# Shaping a minibinder for a bacterial nucleotidyltransferase domain protein

Our target was a bacterial protein containing a polymerase beta nucleotidyltransferase domain.

Target sequence: MIKIPTDLIAKTVTPALEAREEIAGAYLFGSALELCRPDSDIDIGLVIDPLYGPPEEYYERIANSIANRLSRLNGHPFDVVPLNIMNSIFAFKVIRNGRLIYNVRPLIVSDFIEKISRQYAENYPRYREALKIIVGV

The site combined a helix rich in hydrophobic side chains with a polar loop and acidic residues on neighbouring strands. Facing it was a helical binder of 87 residues.

Starting binder: MKSKEERFEALKKVLIKAVKVYIEEFDDEAGEELDKEFRKVVKEAQLSRIDKIEAIVDVEKELSPLKFKRHQIKDMLDELKELLESQ

Predicted complex (target, then binder):
């Protein structure tokens, strides 16, 4: 179990993120927030400028472009996902529990946080009940 | 009477459907229809907590190749496992 310094992760990814003007911000999430295995993924969630509401493939291509620019950091591979196309439950957990490590378009990032927070509040009670039904409680 | 294996596979199939419905959508109507189906399958399966956890682990392995959705899938399935373990 090791700790990857969050500042080192931020410094490593920043040049790749800066190559794409569409990227407003990025969160570190997952196991790299804490002590992790030497081969665990470094999970990066992108906040991409939604423009006029492009299709899901737009976000996927940008995330893949960033992933292709990143080599392993001390043996850890990067896993890059576009938060824009994630559901509100997962995206809210990333916003709440993750670390905002890149924020060059703060109005876009704050609008995204506000949208996800509102959707989460609307969706979470039903999601919680559904999980209970699935496990039989 | 269905075998344990048949009941286990039935649970896995409904779990996969649940993951897809809740990962891709929060449509209240689709969710309510799934909830009814799942209550029936869970009631008829009469599987132990350990068997339910094994079904969740199997579903996670089966769905793990999904590129951008795997994090959402793992998050949902981990929450299900935590609920079962807290019983």
């Amino acid at each position: 179990m090791i700790k990857i310094p969050t500042d080192l992760i931020a410094k490593t990814v920043t040049p790749a993120l800066e190559a794409r003007e569409e990227i407003a911000g990025a969160y570190l999430f997952g196991s790299a927030l804490e002590l992790c295995r030497p081969d665990s993924d470094i999970d990066i969630g992108l906040v991409i400028d939604p423009l006029y509401g492009p299709p899901e493939e737009y976000y996927e291509r940008i995330a893949n472009s960033i992933a292709n620019r990143l080599s392993r950091l001390n043996g850890h591979p990067f896993d890059v996902v576009p938060l824009n196309i994630m559901n509100s439950i997962f995206a809210f957990k990333v916003i709440r529990n993750g670390r905002l490590i890149y924020n060059v378009r703060p109005l876009i990032v704050s609008d995204f946080i506000e949208k996800i927070s509102r959707q989460y509040a609307e969706n979470y009670p039903r999601y919680r009940e559904a999980l209970k039904i699935i496990v039989g409680v | 009477m269905k075998s344990k294996e048949e009941r286990f596979e039935a649970l896995k199939k409904v779990l996969i459907k649940a993951v897809k419905v809740y990962i891709e959508e929060f449509d209240d109507e689709a969710g309510e229809e799934l909830d009814k189906e799942f209550r029936k399958v869970v009631k008829e399966a009469q599987l132990s907590r350990i068997d339910k956890i094994e079904a969740i682990v199997d579903v996670e392995k089966e769905l793990s190749p999904l590129k951008f959705k795997r994090h959402q899938i793992k998050d949902m399935l981990d929450e299900l496992k935590e609920l079962l373990e807290s019983q």

Every structure and effect on binding here came from a prediction model, so take them as plausible estimates rather than measurements. Throughout, mutated residues belong to the binder, and the partners they touched belong to the target.

## Variant 1

We began with Gly31 to Trp and Glu79 to His. The glycine's backbone had hydrogen-bonded to target Arg126, while the glutamate had paired with Lys93 and contacted Tyr127 and Leu131.

The variant was superior by the score and became the best design so far. Trp31 lay against Arg126 and Ala130; His79 kept Tyr127 and Leu131 but lost the salt bridge. The tryptophan's broad surface probably helped, though neither mutation was tested alone.

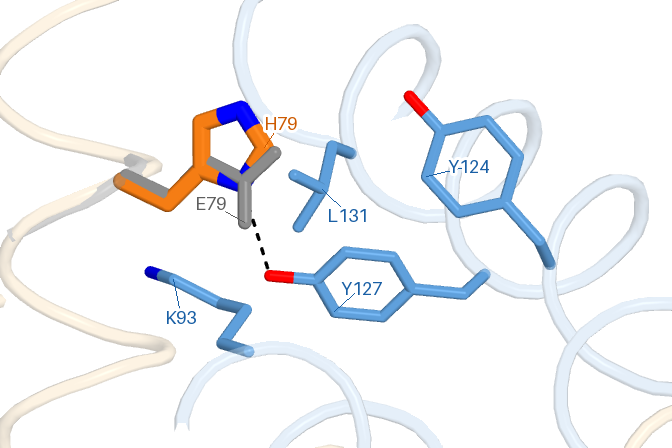
Glu79 to His near target Lys93, Tyr127 and Leu131, with the old side chain gray, the new one orange and target residues blue. Dashes in these pictures mark polar contacts in a single prediction; the text goes by what most predictions agree on, which may be fewer bonds.

## Variant 2

Next came Phe26 to Leu, Trp31 to His and Glu32 to Met. Phe26 had rested on target Arg126 and Tyr127, and Trp31 on Arg126 and Ala130; Glu32 had no steady partner.

The set was predicted to be harmful and was dropped. Leu26 only grazed Arg126, His31 lost Ala130, and Met32 found no partner. Shrinking two aromatic side chains likely left the target helix less well covered.

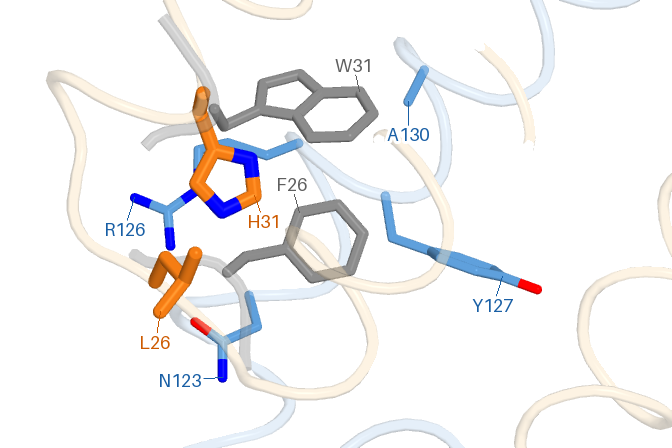
Trp31 to His and Phe26 to Leu, beside target Arg126, Tyr127 and Ala130.

## Variant 3

This variant paired Glu25 to Asp with Leu83 to Lys. Glu25 had hydrogen-bonded to target Ser88 and Asn123, and Leu83 had sat against Leu131.

It was far inferior by the score and was discarded. Asp25 preserved the hydrogen bonds, whereas Lys83 left Leu131 and merely brushed Val135. Putting a charge on that hydrophobic patch was the likelier cause.

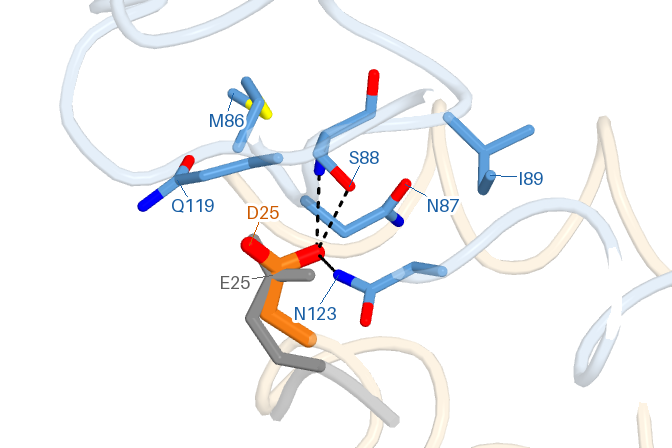
Glu25 to Asp, beside target Asn87, Ser88 and Asn123.

## Variant 4

Here we had Ile23 to His, Glu32 to Ile and Asp75 to Ser. Ile23 had skimmed target Asn87, Glu32 had been free, and Asp75 had touched Phe90 while pairing with Lys93.

Predicted to be harmful, these were set aside. Contacts at positions 23 and 32 were unchanged, but Ser75 kept only Phe90. A short, neutral serine cannot form a salt bridge, which may explain the decline.

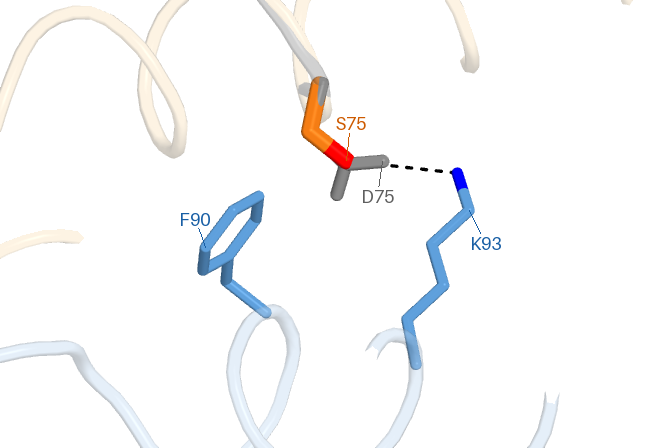
Asp75 to Ser, with target Phe90 and Lys93.

## Variant 5

Ile23 to Val came with Glu25 to Arg, altering a glancing contact with target Asn87 and the hydrogen bonds to Ser88 and Asn123.

The result was inferior by the score and was not kept. Val23 still grazed Asn87, but Arg25 held nothing steadily. That spot seemed to need a hydrogen-bond acceptor, and arginine's side chain is a donor.

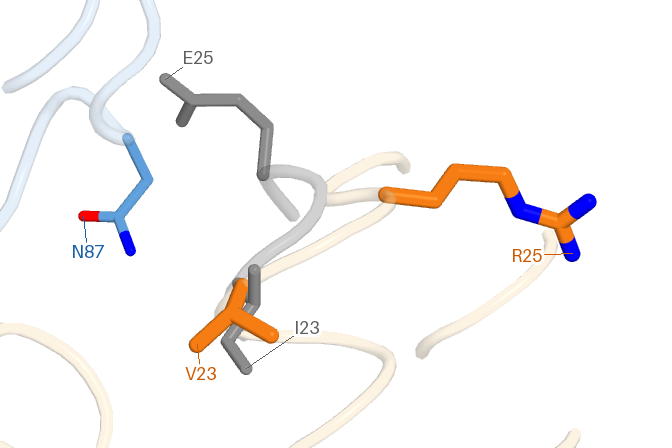
Glu25 to Arg and Ile23 to Val near target Asn87, with the old binder overlaid on the new pose.

## Variant 6

Three mutations followed: Asp35 to Tyr, Phe68 to Glu and His79 to Glu. Asp35 had scarcely reached target Ile133. Phe68 had covered Glu60, Ala63, Asn64, Val81 and Pro82, and His79 had contacted Tyr127 and Leu131.

Together they were predicted to be helpful, giving a new best design so far. Tyr35 hydrogen-bonded to the Arg126 backbone and spread across Glu129, Ala130 and Ile133, while Glu79 regained Lys93. Glu68 made only faint contacts. The gains apparently outweighed the loss of the phenylalanine's packing.

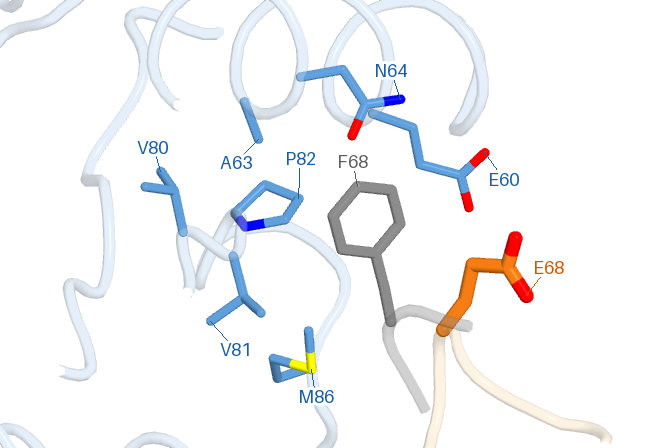
Phe68 to Glu, among target Glu60, Ala63, Asn64, Val81 and Pro82.

## Variant 7

Then came Tyr35 to Lys, Glu79 to Val and Leu80 to Val. The first two had held the contacts we just saw, and Leu80 had leaned on target Leu131 and Ile134.

The score was about level, so the best design so far stood. Lys35 paired with Glu129 and retained Ile133, Val79 kept Leu131, and Val80 kept Ile134. The new salt bridge and remaining packing perhaps offset the losses.

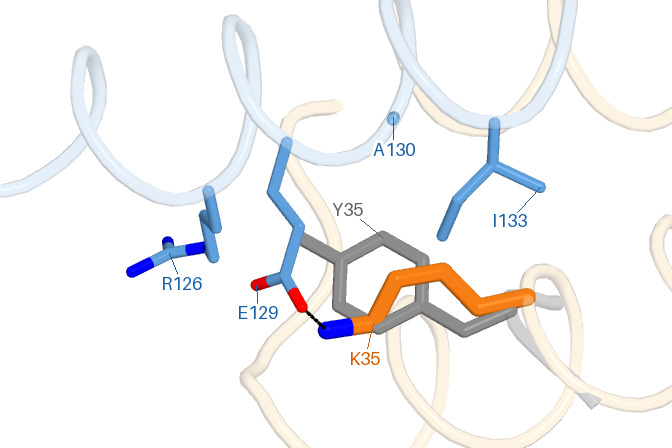
Tyr35 to Lys, facing target Arg126, Glu129, Ala130 and Ile133.

## Variant 8

Glu68 to Ala was combined with Leu80 to Gly. Glu68 had lightly touched target Glu60 and Met86, while Leu80 had spanned Leu131 and Ile134.

This pair was predicted to be very harmful and was rejected. Both new residues made only marginal contact. Since valine had been tolerated at position 80, glycine probably removed too much hydrophobic surface, and it may also have loosened the binder's helix.

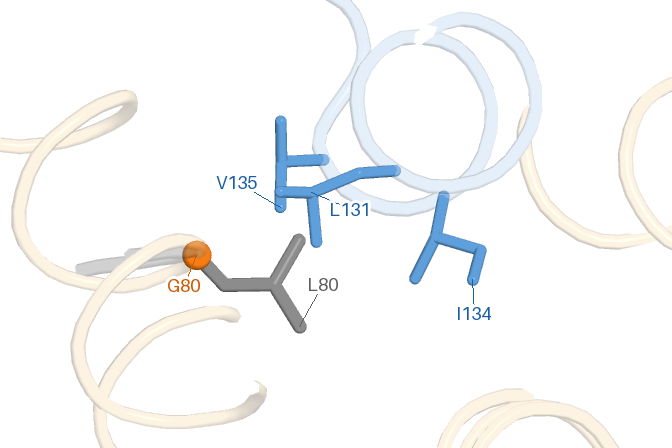
Leu80 to Gly, opposite target Leu131, Ile134 and Val135.

## Variant 9

The mutations here were Glu25 to Tyr and Arg39 to Tyr. Glu25 had bonded to target Ser88 and Asn123; Arg39 had paired with Glu129 and lain against Ile133.

By the score the variant was inferior, and it went no further. Tyr25 had no stable contact, and Tyr39 just brushed Ile133. Losing either set of polar interactions could account for that.

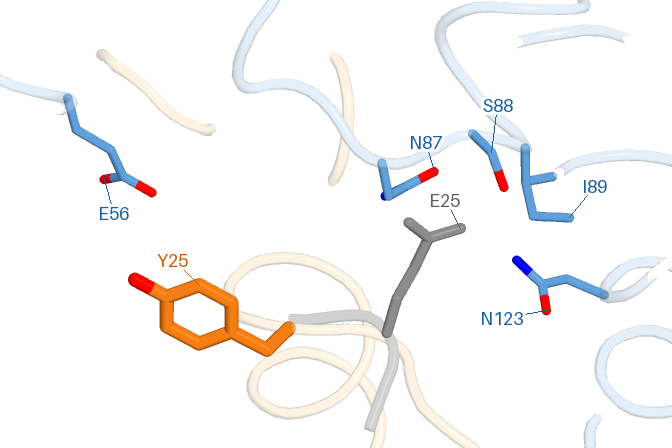
Glu25 to Tyr, near target Asn87, Ser88 and Asn123.

## Variant 10

Glu25 to Arg returned, now with Lys69 to Leu. Glu25 had held its usual hydrogen bonds, and Lys69 had only just reached target Glu56.

The combination was predicted to be harmful and was left behind. Neither replacement engaged the target steadily. Every variant lacking a carboxylate at position 25 had fared worse, suggesting that it mattered, although other mutations always came along.

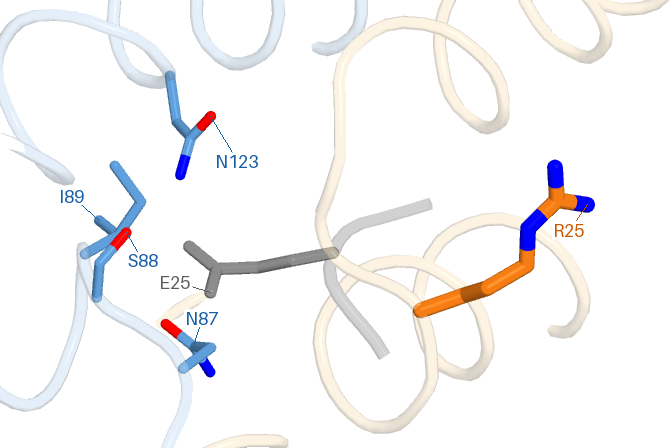
Glu25 to Arg, with target Asn87, Ser88, Ile89 and Asn123.

## Variant 11

Tyr35 to Met stood alone. The tyrosine had bonded to the backbone of target Arg126 and covered Glu129, Ala130 and Ile133.

The mutation was predicted to be harmless but offered no gain, so tyrosine stayed. Met35 retained Ala130 and Ile133, implying that nonpolar contact counted for more here than the hydrogen bond.

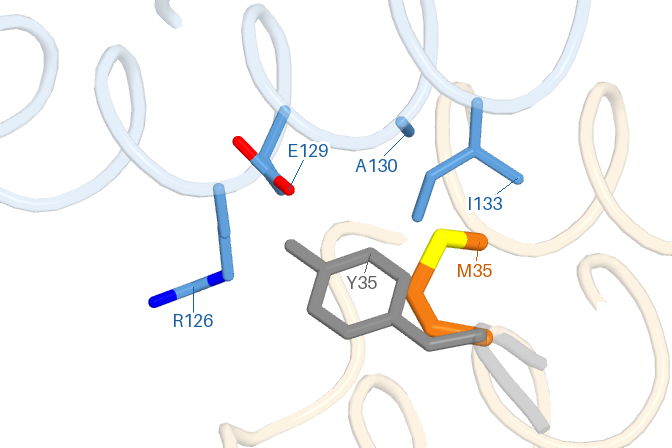
Tyr35 to Met, against target Arg126, Glu129, Ala130 and Ile133.

## Variant 12

Next were Glu79 to Lys and Gln87 to Arg. Glu79 had engaged target Lys93, Tyr127 and Leu131, while Gln87 had skimmed Val135 and Val137.

The variant was comparable by the score and was not adopted. Lys79 kept only Leu131, and Arg87 had no lasting partner. With even a charge reversal tolerated, the salt bridge from position 79 looked dispensable.

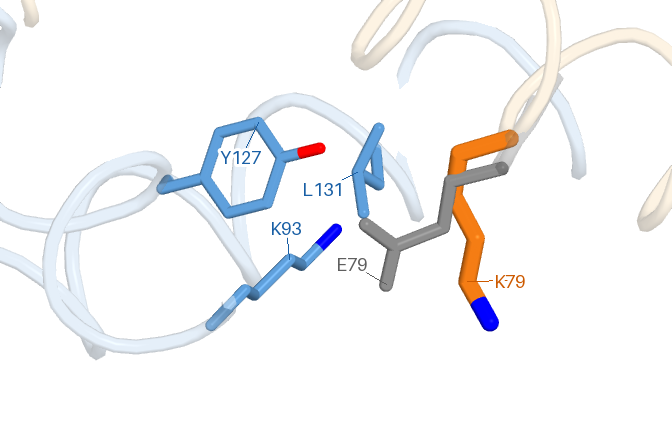
Glu79 to Lys, beside target Lys93, Tyr127 and Leu131.

## Variant 13

This variant carried Asp28 to Trp, Arg70 to His and His71 to Arg. Asp28 had paired with target Arg126, and Arg70 with target Asp79. His71 had nestled among Phe29, Asp43 and Phe90, hydrogen-bonding to that same Asp79.

It proved inferior by the score and was dropped. Trp28 rested on Arg126, His70 lost contact, and Arg71 paired with both aspartates but left Phe29. The new salt bridges perhaps could not make up for Arg70's bridge and the histidine ring's fit.

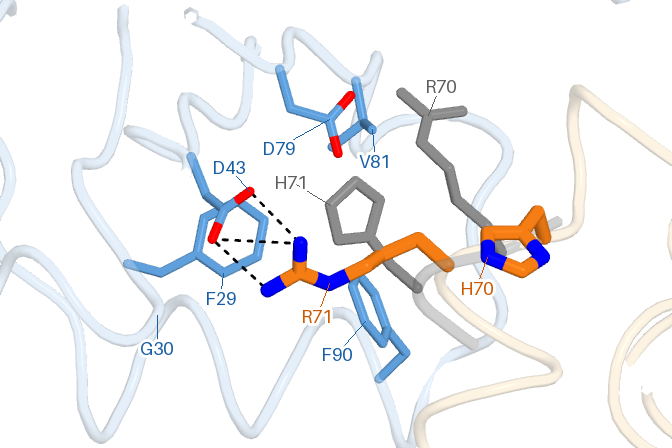
His71 to Arg and Arg70 to His, near target Phe29, Asp43, Asp79 and Phe90.

## Variant 14

Glu68 to Lys, Met76 to Leu and Leu84 to Ala came together. Glu68 had grazed target Glu60 and Met86, Met76 had met Leu131, and Leu84 had covered Val135.

They were predicted to be harmful, and none was retained. Lys68 gained a salt bridge to Glu60, Leu76 touched Tyr127 instead of Leu131, and Ala84 hardly reached Val135. Poorer hydrophobic packing plausibly outweighed the added charge pair.

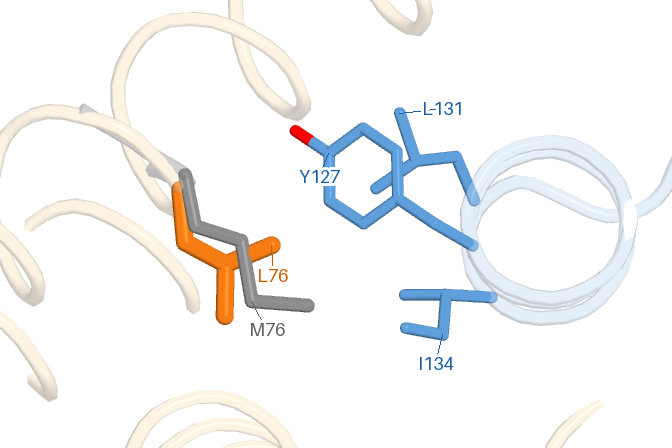
Met76 to Leu, with target Tyr127, Leu131 and Ile134.

## Variant 15

Phe38 to Leu was a single mutation in the binder's second helix, where the ring had pressed against target Ile133 and Ile134.

It was far superior by the score and became the best design so far. Leu38 kept both isoleucines and added Ala130. Elsewhere, binder Trp31 and Met76 reached Tyr127, and binder Lys52 bonded to the Ile134 backbone. The smaller side chain probably let the helices settle together more snugly.

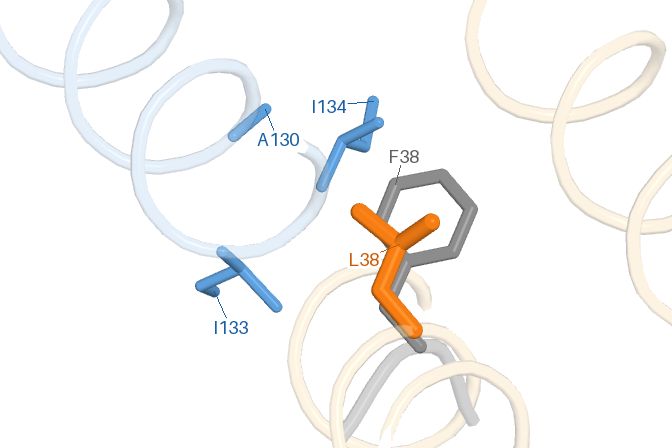
Phe38 to Leu, against target Ala130, Ile133 and Ile134.

## Variant 16

Asp28 to Ala accompanied Leu84 to Phe. Asp28 had formed a salt bridge with target Arg126, and Leu84 had rested on Val135.

The pair was predicted to be harmless, with no advantage, and was not carried forward. Ala28 made little contact, while Phe84 touched both Ile134 and Val135. Either the salt bridge mattered little or the extra packing compensated.

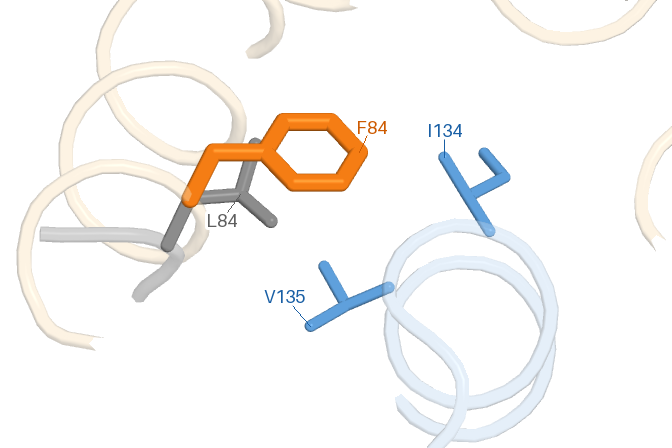
Leu84 to Phe, beside target Ile134 and Val135.

## What the predictions favored

The overall best was variant 15, far superior to the start by the score. It carried Gly31 to Trp, Asp35 to Tyr, Phe38 to Leu and Phe68 to Glu.

Final binder: MKSKEERFEALKKVLIKAVKVYIEEFDDEAWEELYKELRKVVKEAQLSRIDKIEAIVDVEKELSPLKEKRHQIKDMLDELKELLESQ

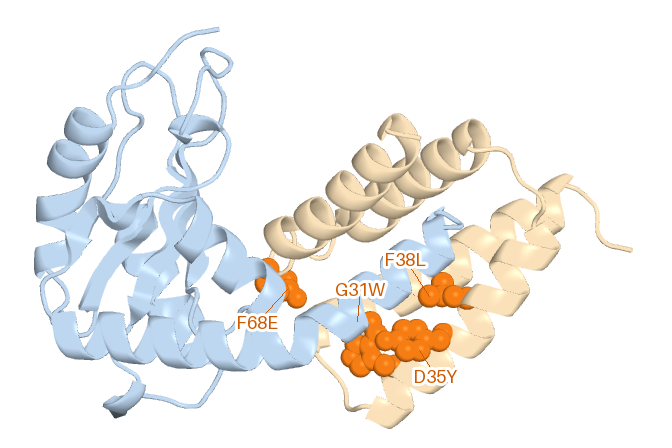
The final complex, with the target pale blue, the binder pale orange and side chains differing from the start as orange spheres.

The predictions favored well-fitted hydrophobic cover of the target helix from Arg126 to Val135. On the binder, that meant tryptophan at 31, a long side chain such as tyrosine or methionine at 35, and nonpolar residues at 76, 80, 83 and 84. Leucine over phenylalanine at 38 was the only gain traced to a single mutation.

Around that core, they appeared to favor a carboxylate at 25 for target Ser88 and Asn123, aspartate at 75 for Lys93, and binder Arg70 and His71 against the acidic strands. Binder position 79 was permissive. The mutations to avoid, as inferred from combined variants, were those that removed these polar anchors, shrank the aromatics at 26 and 31, put a charge at 83, or cut the leucines at 80 and 84 down to glycine or alanine.